Researcher: The target is a DUF4313 domain-containing protein from Candidatus Borkfalkia, possibly one domain of it: MISVRFFLKEGYPVSCELKDGENVFFGGVTAQGEFFCEKGVPYPEMMLRALVNKCMDGRIPVLFARDEWGVDLARFGFEREGGKYACPRERLRLPHDCEKAP

The starting nanobody, numbered sequentially rather than by an antibody scheme, is: QVQLVETGGGLVQAGGSLRLSCAASGSTSDIFTMGWFRQAPGKEREFVATILWRKGSTYYADSVKGRFTISRDNGKNMVYLQMHSLKPEDTAIYYCAARIFLPDGSPESGLYWGQGTQVTVSS

Folding the sequences together gives this model.
Amino acid sequence: MISVRFFLKEGYPVSCELKDGENVFFGGVTAQGEFFCEKGVPYPEMMLRALVNKCMDGRIPVLFARDEWGVDLARFGFEREGGKYACPRERLRLPHDCEKAP
Amino acid sequence: QVQLVETGGGLVQAGGSLRLSCAASGSTSDIFTMGWFRQAPGKEREFVATILWRKGSTYYADSVKGRFTISRDNGKNMVYLQMHSLKPEDTAIYYCAARIFLPDGSPESGLYWGQGTQVTVSS
Repeated sequence: MISVRFFLKEGYPVSCELKDGENVFFGGVTAQGEFFCEKGVPYPEMMLRALVNKCMDGRIPVLFARDEWGVDLARFGFEREGGKYACPRERLRLPHDCEKAP
Repeated sequence: QVQLVETGGGLVQAGGSLRLSCAASGSTSDIFTMGWFRQAPGKEREFVATILWRKGSTYYADSVKGRFTISRDNGKNMVYLQMHSLKPEDTAIYYCAARIFLPDGSPESGLYWGQGTQVTVSS
């Protein structure tokens, strides 16, 4: 059973937990806009989508992410420089994952 | 490690201008962004502006757009905040911030802060 839930954590305006069976993984966004996930998250795009969704309606003006998520961050509105990504909040988007639309 | 030193703060009348400077030293080769935050008494620290170090792309808080300009000089490891049309609500301690690339992620992601410089805008 794979699930994501949000919770309150000091230092993280947005934080969530991905549960995969008995294993639990943390992800969040710091007050300074840095996306973070624990090493080895099994479904990183699921966590990323949850965090991006929260930030789209949040107050953090510029978001940053490392090249550690294993997904194409440009699809979420980020621009790449020097192994990291930046995105002003107004450019954040959730890409359509139409697995079988056609 | 990166050390940051802000200069250029002071007292200025409303409508006036001020230019802040921030010098970066230490392990500066991996700087990803430089930027400015500010904190007024009794308020949370808030974002002001950031610049991508290599591309030069700039991002601003809505409250300062059109009035503040961030710029950098890579050769001198300097970032600047040119402030125009200052208002009393711009009164705060202004902090320079640097983000560096870290190979292994942490919650802090290699974020470094200066000690701050006071800007006071009188009416």

Modeller: Every structure and binding outcome here is predicted, and none is measured.

Researcher: Is the binder's p.Lys55Arg/p.Phe101Trp variant predicted to outperform the start?

Modeller: No, it underperforms. CDR2 keeps its positive charge and CDR3 gains a larger ring, but neither design docks convincingly, so contacts cannot explain the difference. The start remains the parent.

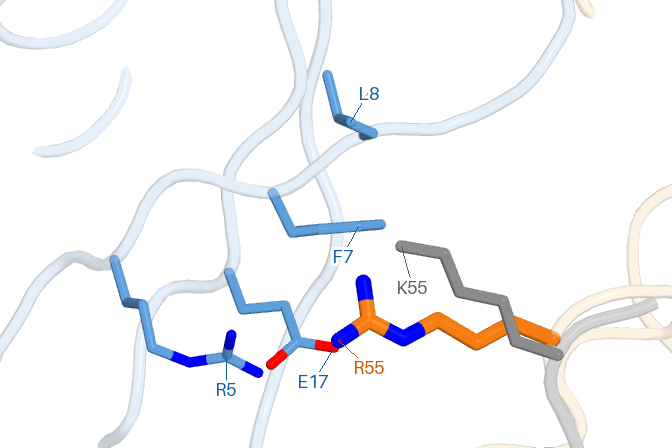
The p.Lys55Arg site near target Arg5, Phe7, Leu8 and Glu17, start overlaid on variant, with old side chains gray, new ones orange and target residues blue. Dashes in these pictures mark polar contacts in a single prediction; the text goes by what most predictions agree on, which may be fewer bonds.

Researcher: Does p.Tyr59Ser/p.Phe101Tyr reduce predicted binding?

Modeller: Yes, it reduces it. CDR2 loses a ring and the CDR3 ring gains a hydroxyl. Again there is no reliable placement to interpret.

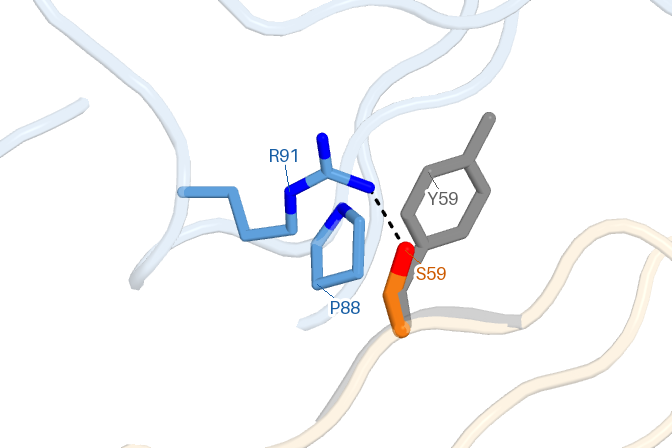
The p.Tyr59Ser site near target Pro88 and Arg91, start overlaid on variant.

Researcher: Is p.Phe32Tyr/p.Phe101Met expected to bind worse?

Modeller: Yes, worse. CDR1 gains a hydroxyl and CDR3 trades a ring for a flexible chain. The docking stays uncertain, leaving the cause unknown.

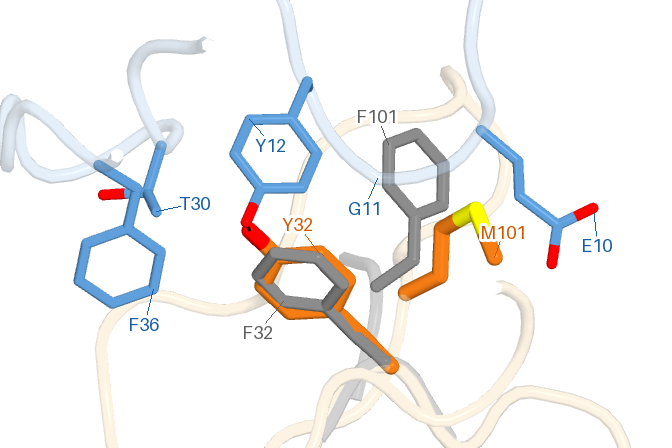
The p.Phe32Tyr/p.Phe101Met sites near target Tyr12, Thr30 and Phe36, start overlaid on variant.

Researcher: Does p.Trp53Lys/p.Arg54Asn reduce predicted affinity?

Modeller: No, it raises it, and a credible complex appears. In CDR2, Lys53 grazes target Glu81, while Asn54 rests against that glutamate and hydrogen-bonds to it through the backbone. Shedding the bulky tryptophan may let the loop settle, and lysine suits an acidic neighbour, but neither substitution is tested alone. This becomes the parent.

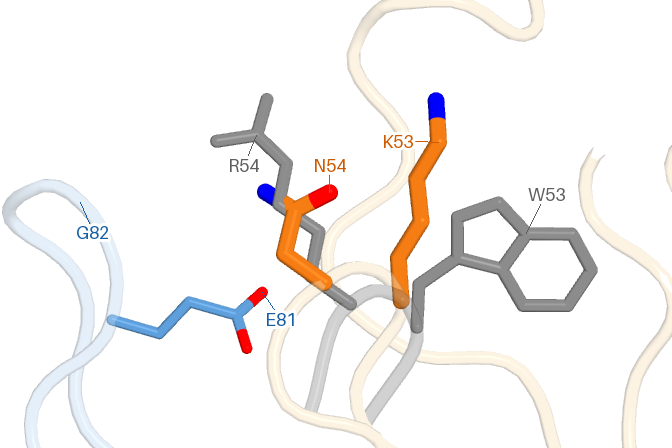
The p.Trp53Lys/p.Arg54Asn sites beside target Glu81 and Gly82.

Researcher: Does p.Thr33Arg/p.Tyr59Arg impair modelled binding?

Modeller: Yes, severely, and the docking becomes unreliable. In the parent, Thr33 of CDR1 touches target Phe64, while Tyr59 lies across target Val62, Ala86 and Pro88 and hydrogen-bonds to Glu79. Long, charged arginines probably suit these largely nonpolar surfaces poorly.

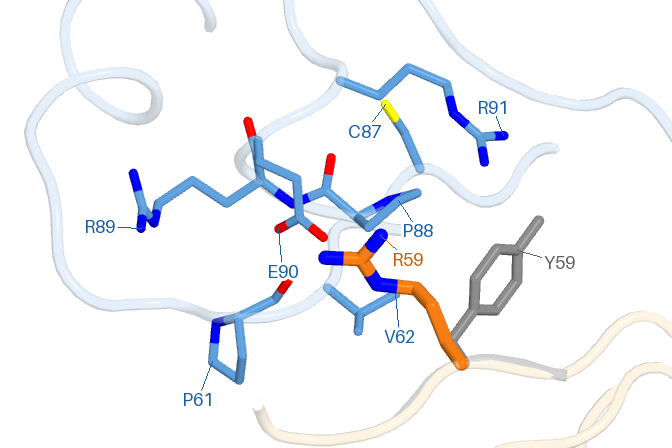
The p.Tyr59Arg site near target Val62, Pro88 and Glu90, overlaid on the parent's pose.

Researcher: How does p.Phe32Asn/p.Ser106Val affect the predicted favourability of binding?

Modeller: It goes down sharply, leaving no dependable complex. The parent's Phe32 nestles among target Phe64, Glu81, Lys84 and Tyr85, whereas Ser106 in CDR3 only brushes target Phe36. Losing the ring is the likelier cause, since small, polar asparagine cannot cover the same surface.

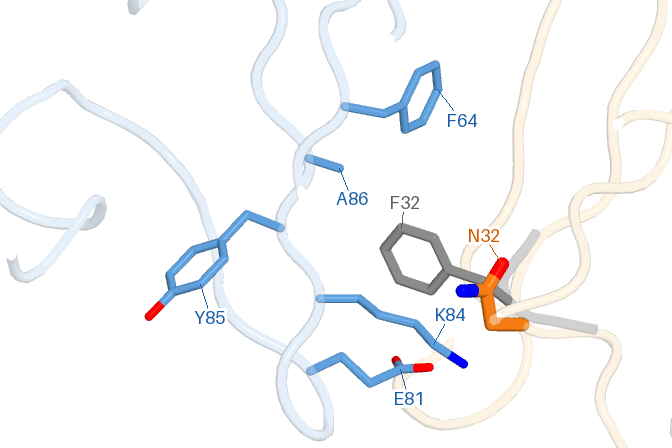
The p.Phe32Asn site among target Phe64, Glu81, Lys84 and Tyr85, overlaid on the parent's pose.

Researcher: Should p.Phe101Asp/p.Leu102Met outperform the parent?

Modeller: No, it is predicted to do far worse, with no settled placement. The parent's Phe101 contacts target Glu34, Phe64, Ala65, Arg66 and Lys84, and Leu102 makes a backbone hydrogen bond to target Arg66. Aspartate removes a broad packing surface and may repel that glutamate. Methionine could in principle keep the backbone bond.

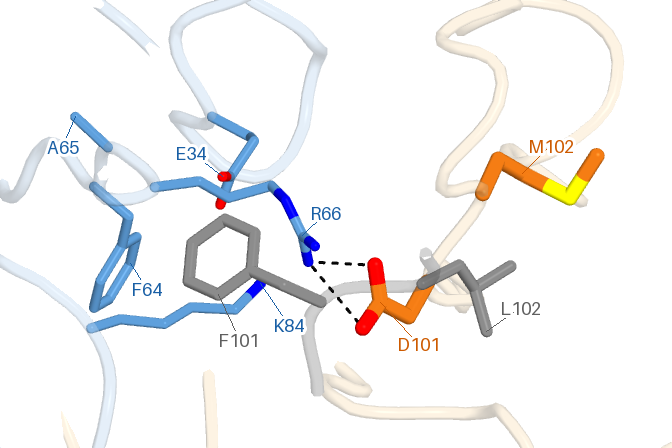
The p.Phe101Asp/p.Leu102Met sites near target Glu34, Phe64, Arg66 and Lys84.

Researcher: Does p.Leu52Phe/p.Gly105Ala reduce computed binding?

Modeller: Yes, greatly, and the binder no longer docks clearly. The parent's Leu52 in CDR2 leans on target Glu81, and Gly105 in CDR3 skims target Phe36 and Arg66. Both replacements add bulk, so crowding is plausible, as is a loop bend that needs glycine.

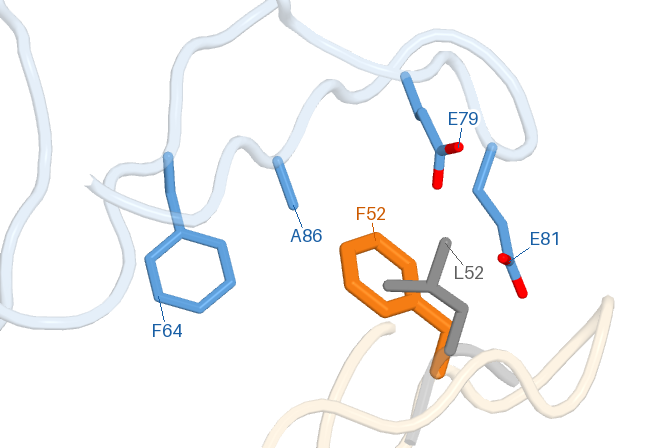
The p.Leu52Phe site near target Phe64, Glu79, Glu81 and Ala86.

Researcher: Is p.Phe101Ser/p.Leu102Lys predicted to bind worse?

Modeller: Yes, much worse, without a trustworthy pose. Serine gives up the Phe101 ring's packing, and lysine brings positive charge close to target Arg66, the backbone partner of Leu102. Either could be responsible.

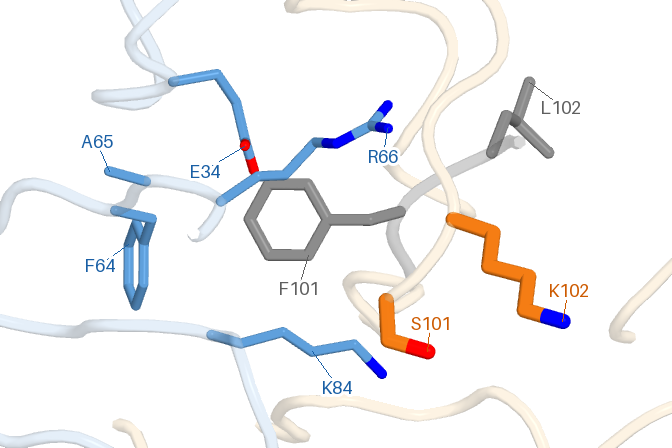
The p.Phe101Ser/p.Leu102Lys sites near target Glu34, Phe64 and Arg66, overlaid on the parent's pose.

Researcher: Does p.Phe32Tyr/p.Pro103Gln reduce the expected affinity?

Modeller: Yes, steeply, and the placement is lost. Tyrosine keeps the ring beside target Phe64, but its hydroxyl needs room and a partner. The parent's Pro103 only grazes target Arg66, yet it may hold CDR3 in shape.

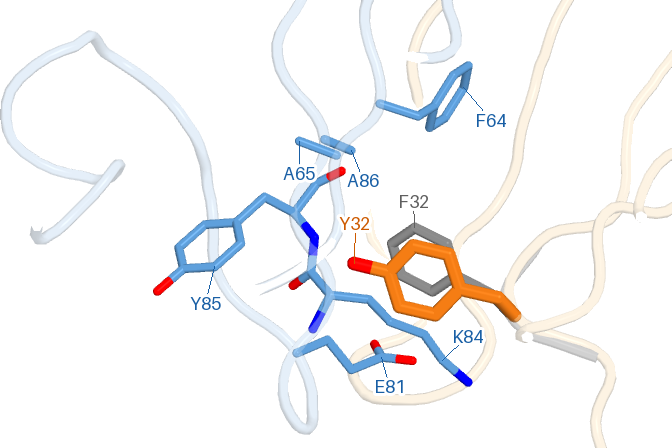
The p.Phe32Tyr site near target Phe64, Tyr85 and Ala86, overlaid on the parent's pose.

Researcher: Does p.Phe32Glu/p.Asn54Arg impair predicted binding?

Modeller: Yes, badly, with no convincing complex. Glutamate replaces the well-packed Phe32 ring with a negative charge near target Glu81, a likely mismatch. Restoring the original arginine at binder position 54, which also contacts that residue, has no separable effect.

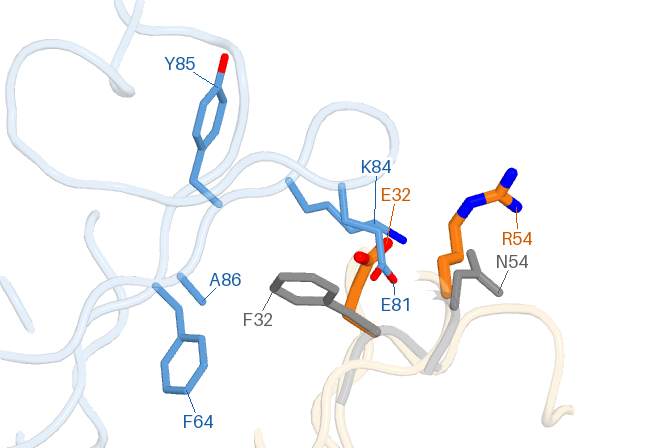
The p.Phe32Glu/p.Asn54Arg sites near target Phe64, Glu81 and Lys84, overlaid on the parent's pose.

Researcher: What does p.Ser57Thr/p.Leu102Val do to the computed favourability of binding?

Modeller: It falls a long way, and the docking turns uncertain. The parent's Ser57 in CDR2 hydrogen-bonds to target Glu79, and Leu102 to target Arg66. Both replacements could form such bonds, so the contacts offer little explanation, though branching near the backbone might distort either loop.

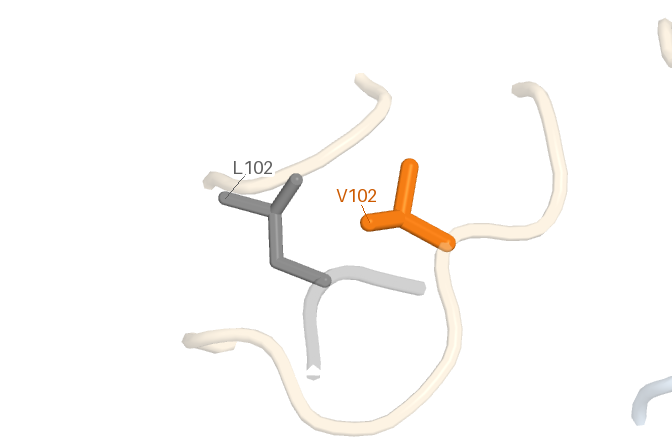
The p.Leu102Val site, with no target residue close enough to draw.

Researcher: Is p.Asn54Tyr/p.Ser106Gly predicted to outperform the parent?

Modeller: No, it falls far short and has no clear placement. A rigid ring may fit poorly where Asn54 meets target Glu81. Alternatively, glycine may loosen CDR3, although Ser106 itself hardly reaches target Phe36.

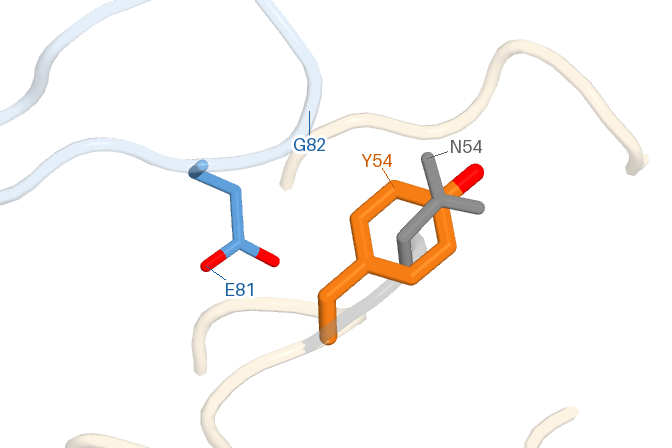
The p.Asn54Tyr site beside target Glu81 and Gly82.

Researcher: Does p.Tyr59Ala/p.Asp104Ser reduce modelled binding?

Modeller: Yes, heavily, leaving the pose in doubt. Alanine can neither cover target Val62, Ala86 and Pro88 nor hydrogen-bond to Glu79, as the binder's Tyr59 does. That seems the larger loss, since Asp104 in CDR3 has only a glancing contact with target Arg66.

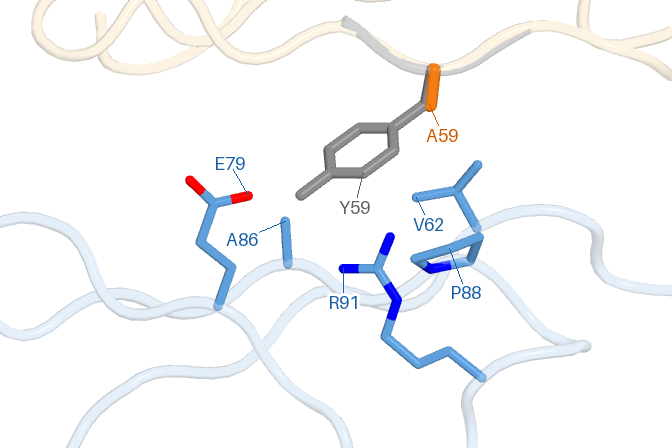
The p.Tyr59Ala site near target Val62, Glu79, Ala86 and Pro88, overlaid on the parent's pose.

Researcher: Is p.Glu108His/p.Gly110Ile expected to bind worse?

Modeller: No, better. In CDR3, Glu108 only brushes target Thr30, whereas His108 hydrogen-bonds to target Tyr12 and Glu34. Replacing an acid near Glu34 with a hydrogen-bond donor plausibly helps. The binder's Ser109 also gains a bond to that glutamate, while Phe101 loses contact with target Ala65. Neither Gly110 nor Ile110 touches the target steadily, but an effect on loop shape is possible. This is the new parent.

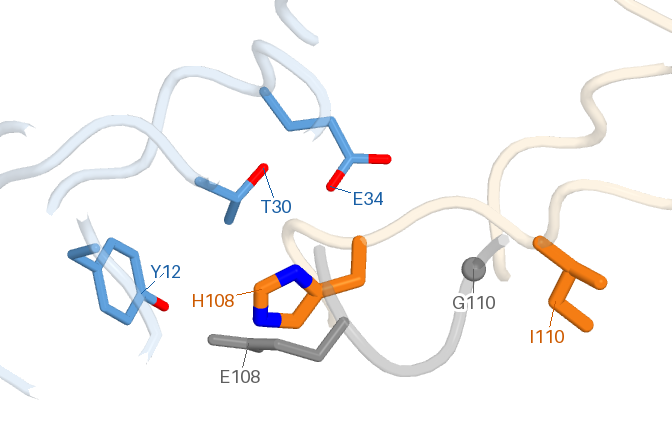
The p.Glu108His/p.Gly110Ile sites with target Tyr12, Thr30 and Glu34.

Researcher: Does p.Phe32Tyr/p.Ser109Val reduce predicted affinity?

Modeller: Yes, drastically, with no reliable docking. The parent's Ser109 holds target Glu34 through both backbone and side chain, and valine lacks the hydroxyl. Tyrosine may also crowd the Phe32 site, which now includes target Ala86. Every Tyr32 design so far fares worse, though always with a second substitution.

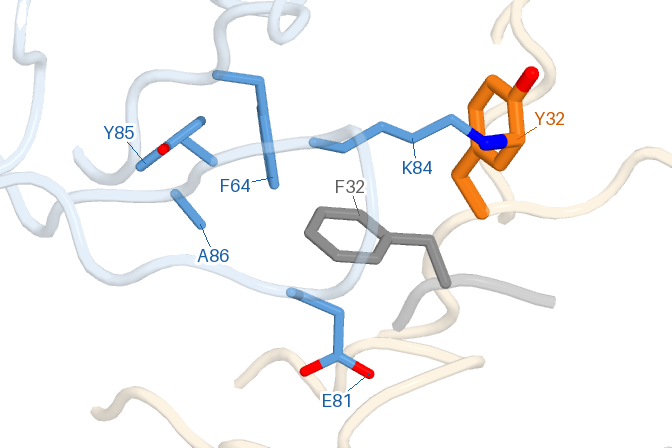
The p.Phe32Tyr site among target Phe64, Glu81, Lys84, Tyr85 and Ala86.

Researcher: Does p.Asn54Lys/p.Pro107Lys impair computed binding?

Modeller: No, it improves binding. Lys54 keeps asparagine's packing and backbone bond with target Glu81, and its charge may suit that acidic region. In CDR3, Pro107 rests on target Phe36, whereas Lys107 makes a backbone hydrogen bond to target Arg66, perhaps because the loop can rearrange. The binder's His108 now touches target Phe36, while Arg99 loses its salt bridge to target Glu34. Both substitutions carry forward into the new parent.

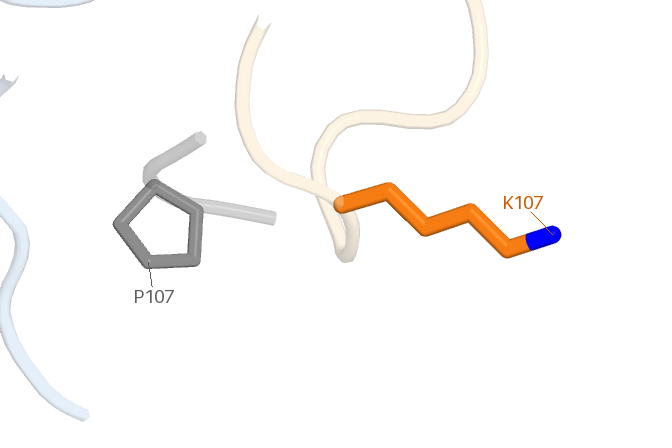
The p.Pro107Lys site, parent overlaid on variant, with no target residue close enough to draw.

Researcher: How is the predicted favourability of binding affected by p.Ser57Asp/p.Phe101Ile?

Modeller: It drops sharply, and no dependable pose remains. Aspartate puts a negative charge where Ser57 hydrogen-bonds to target Glu79, inviting repulsion. Isoleucine is hydrophobic but lacks the flat face that Phe101 presents to target Glu34, Arg66 and Lys84. The parent stays.

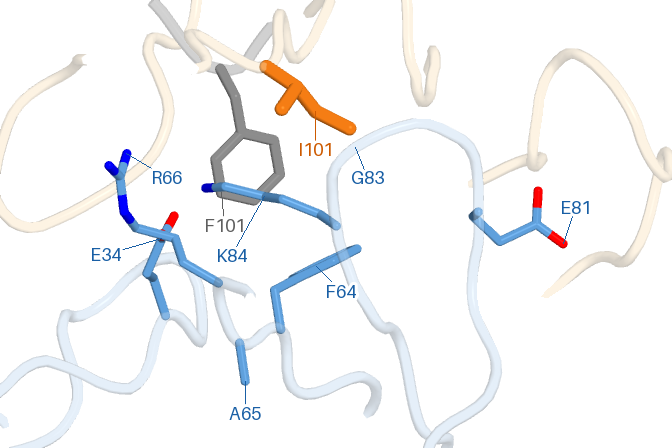
The p.Phe101Ile site near target Glu34, Phe64, Arg66 and Lys84.

Researcher: Which design is best overall?

Modeller: The one carrying p.Trp53Lys/p.Arg54Lys/p.Pro107Lys/p.Glu108His/p.Gly110Ile relative to the start. It is predicted to bind far better, with a moderately confident interface: QVQLVETGGGLVQAGGSLRLSCAASGSTSDIFTMGWFRQAPGKEREFVATILKKKGSTYYADSVKGRFTISRDNGKNMVYLQMHSLKPEDTAIYYCAARIFLPDGSKHSILYWGQGTQVTVSS

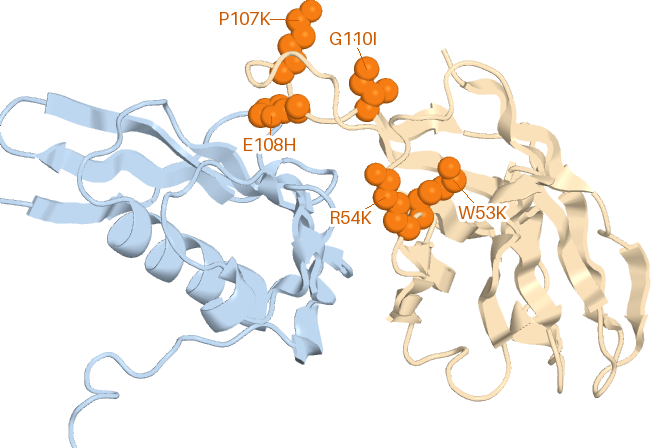
The final complex, target pale blue and binder pale orange, with side chains that differ from the start as orange spheres.

Researcher: What does this target want from a binder?

Modeller: The predictions favor three aromatic anchors: Phe32 against target Phe64 and Tyr85, Tyr59 over target Val62, Ala86 and Pro88, and Phe101 against target Glu34, Arg66 and Lys84. Framework Phe47 adds packing on target Pro61 and Val62.

They also favor positive charges and hydrogen-bond donors facing the target's acids. The binder's Lys54 and Lys55 meet target Glu81, while Lys55, Ser57 and Tyr59 engage target Glu79, and framework Lys65 pairs with target Glu90. In CDR3, Ser109 bonds to target Glu34, His108 to target Tyr12, and the backbones of Leu102 and Lys107 to target Arg66.

They disfavor replacing the three anchors, even with related side chains, placing acids beside the target's glutamates, and removing the Ser109 hydroxyl. Because substitutions come in pairs, each preference at a single position remains an inference.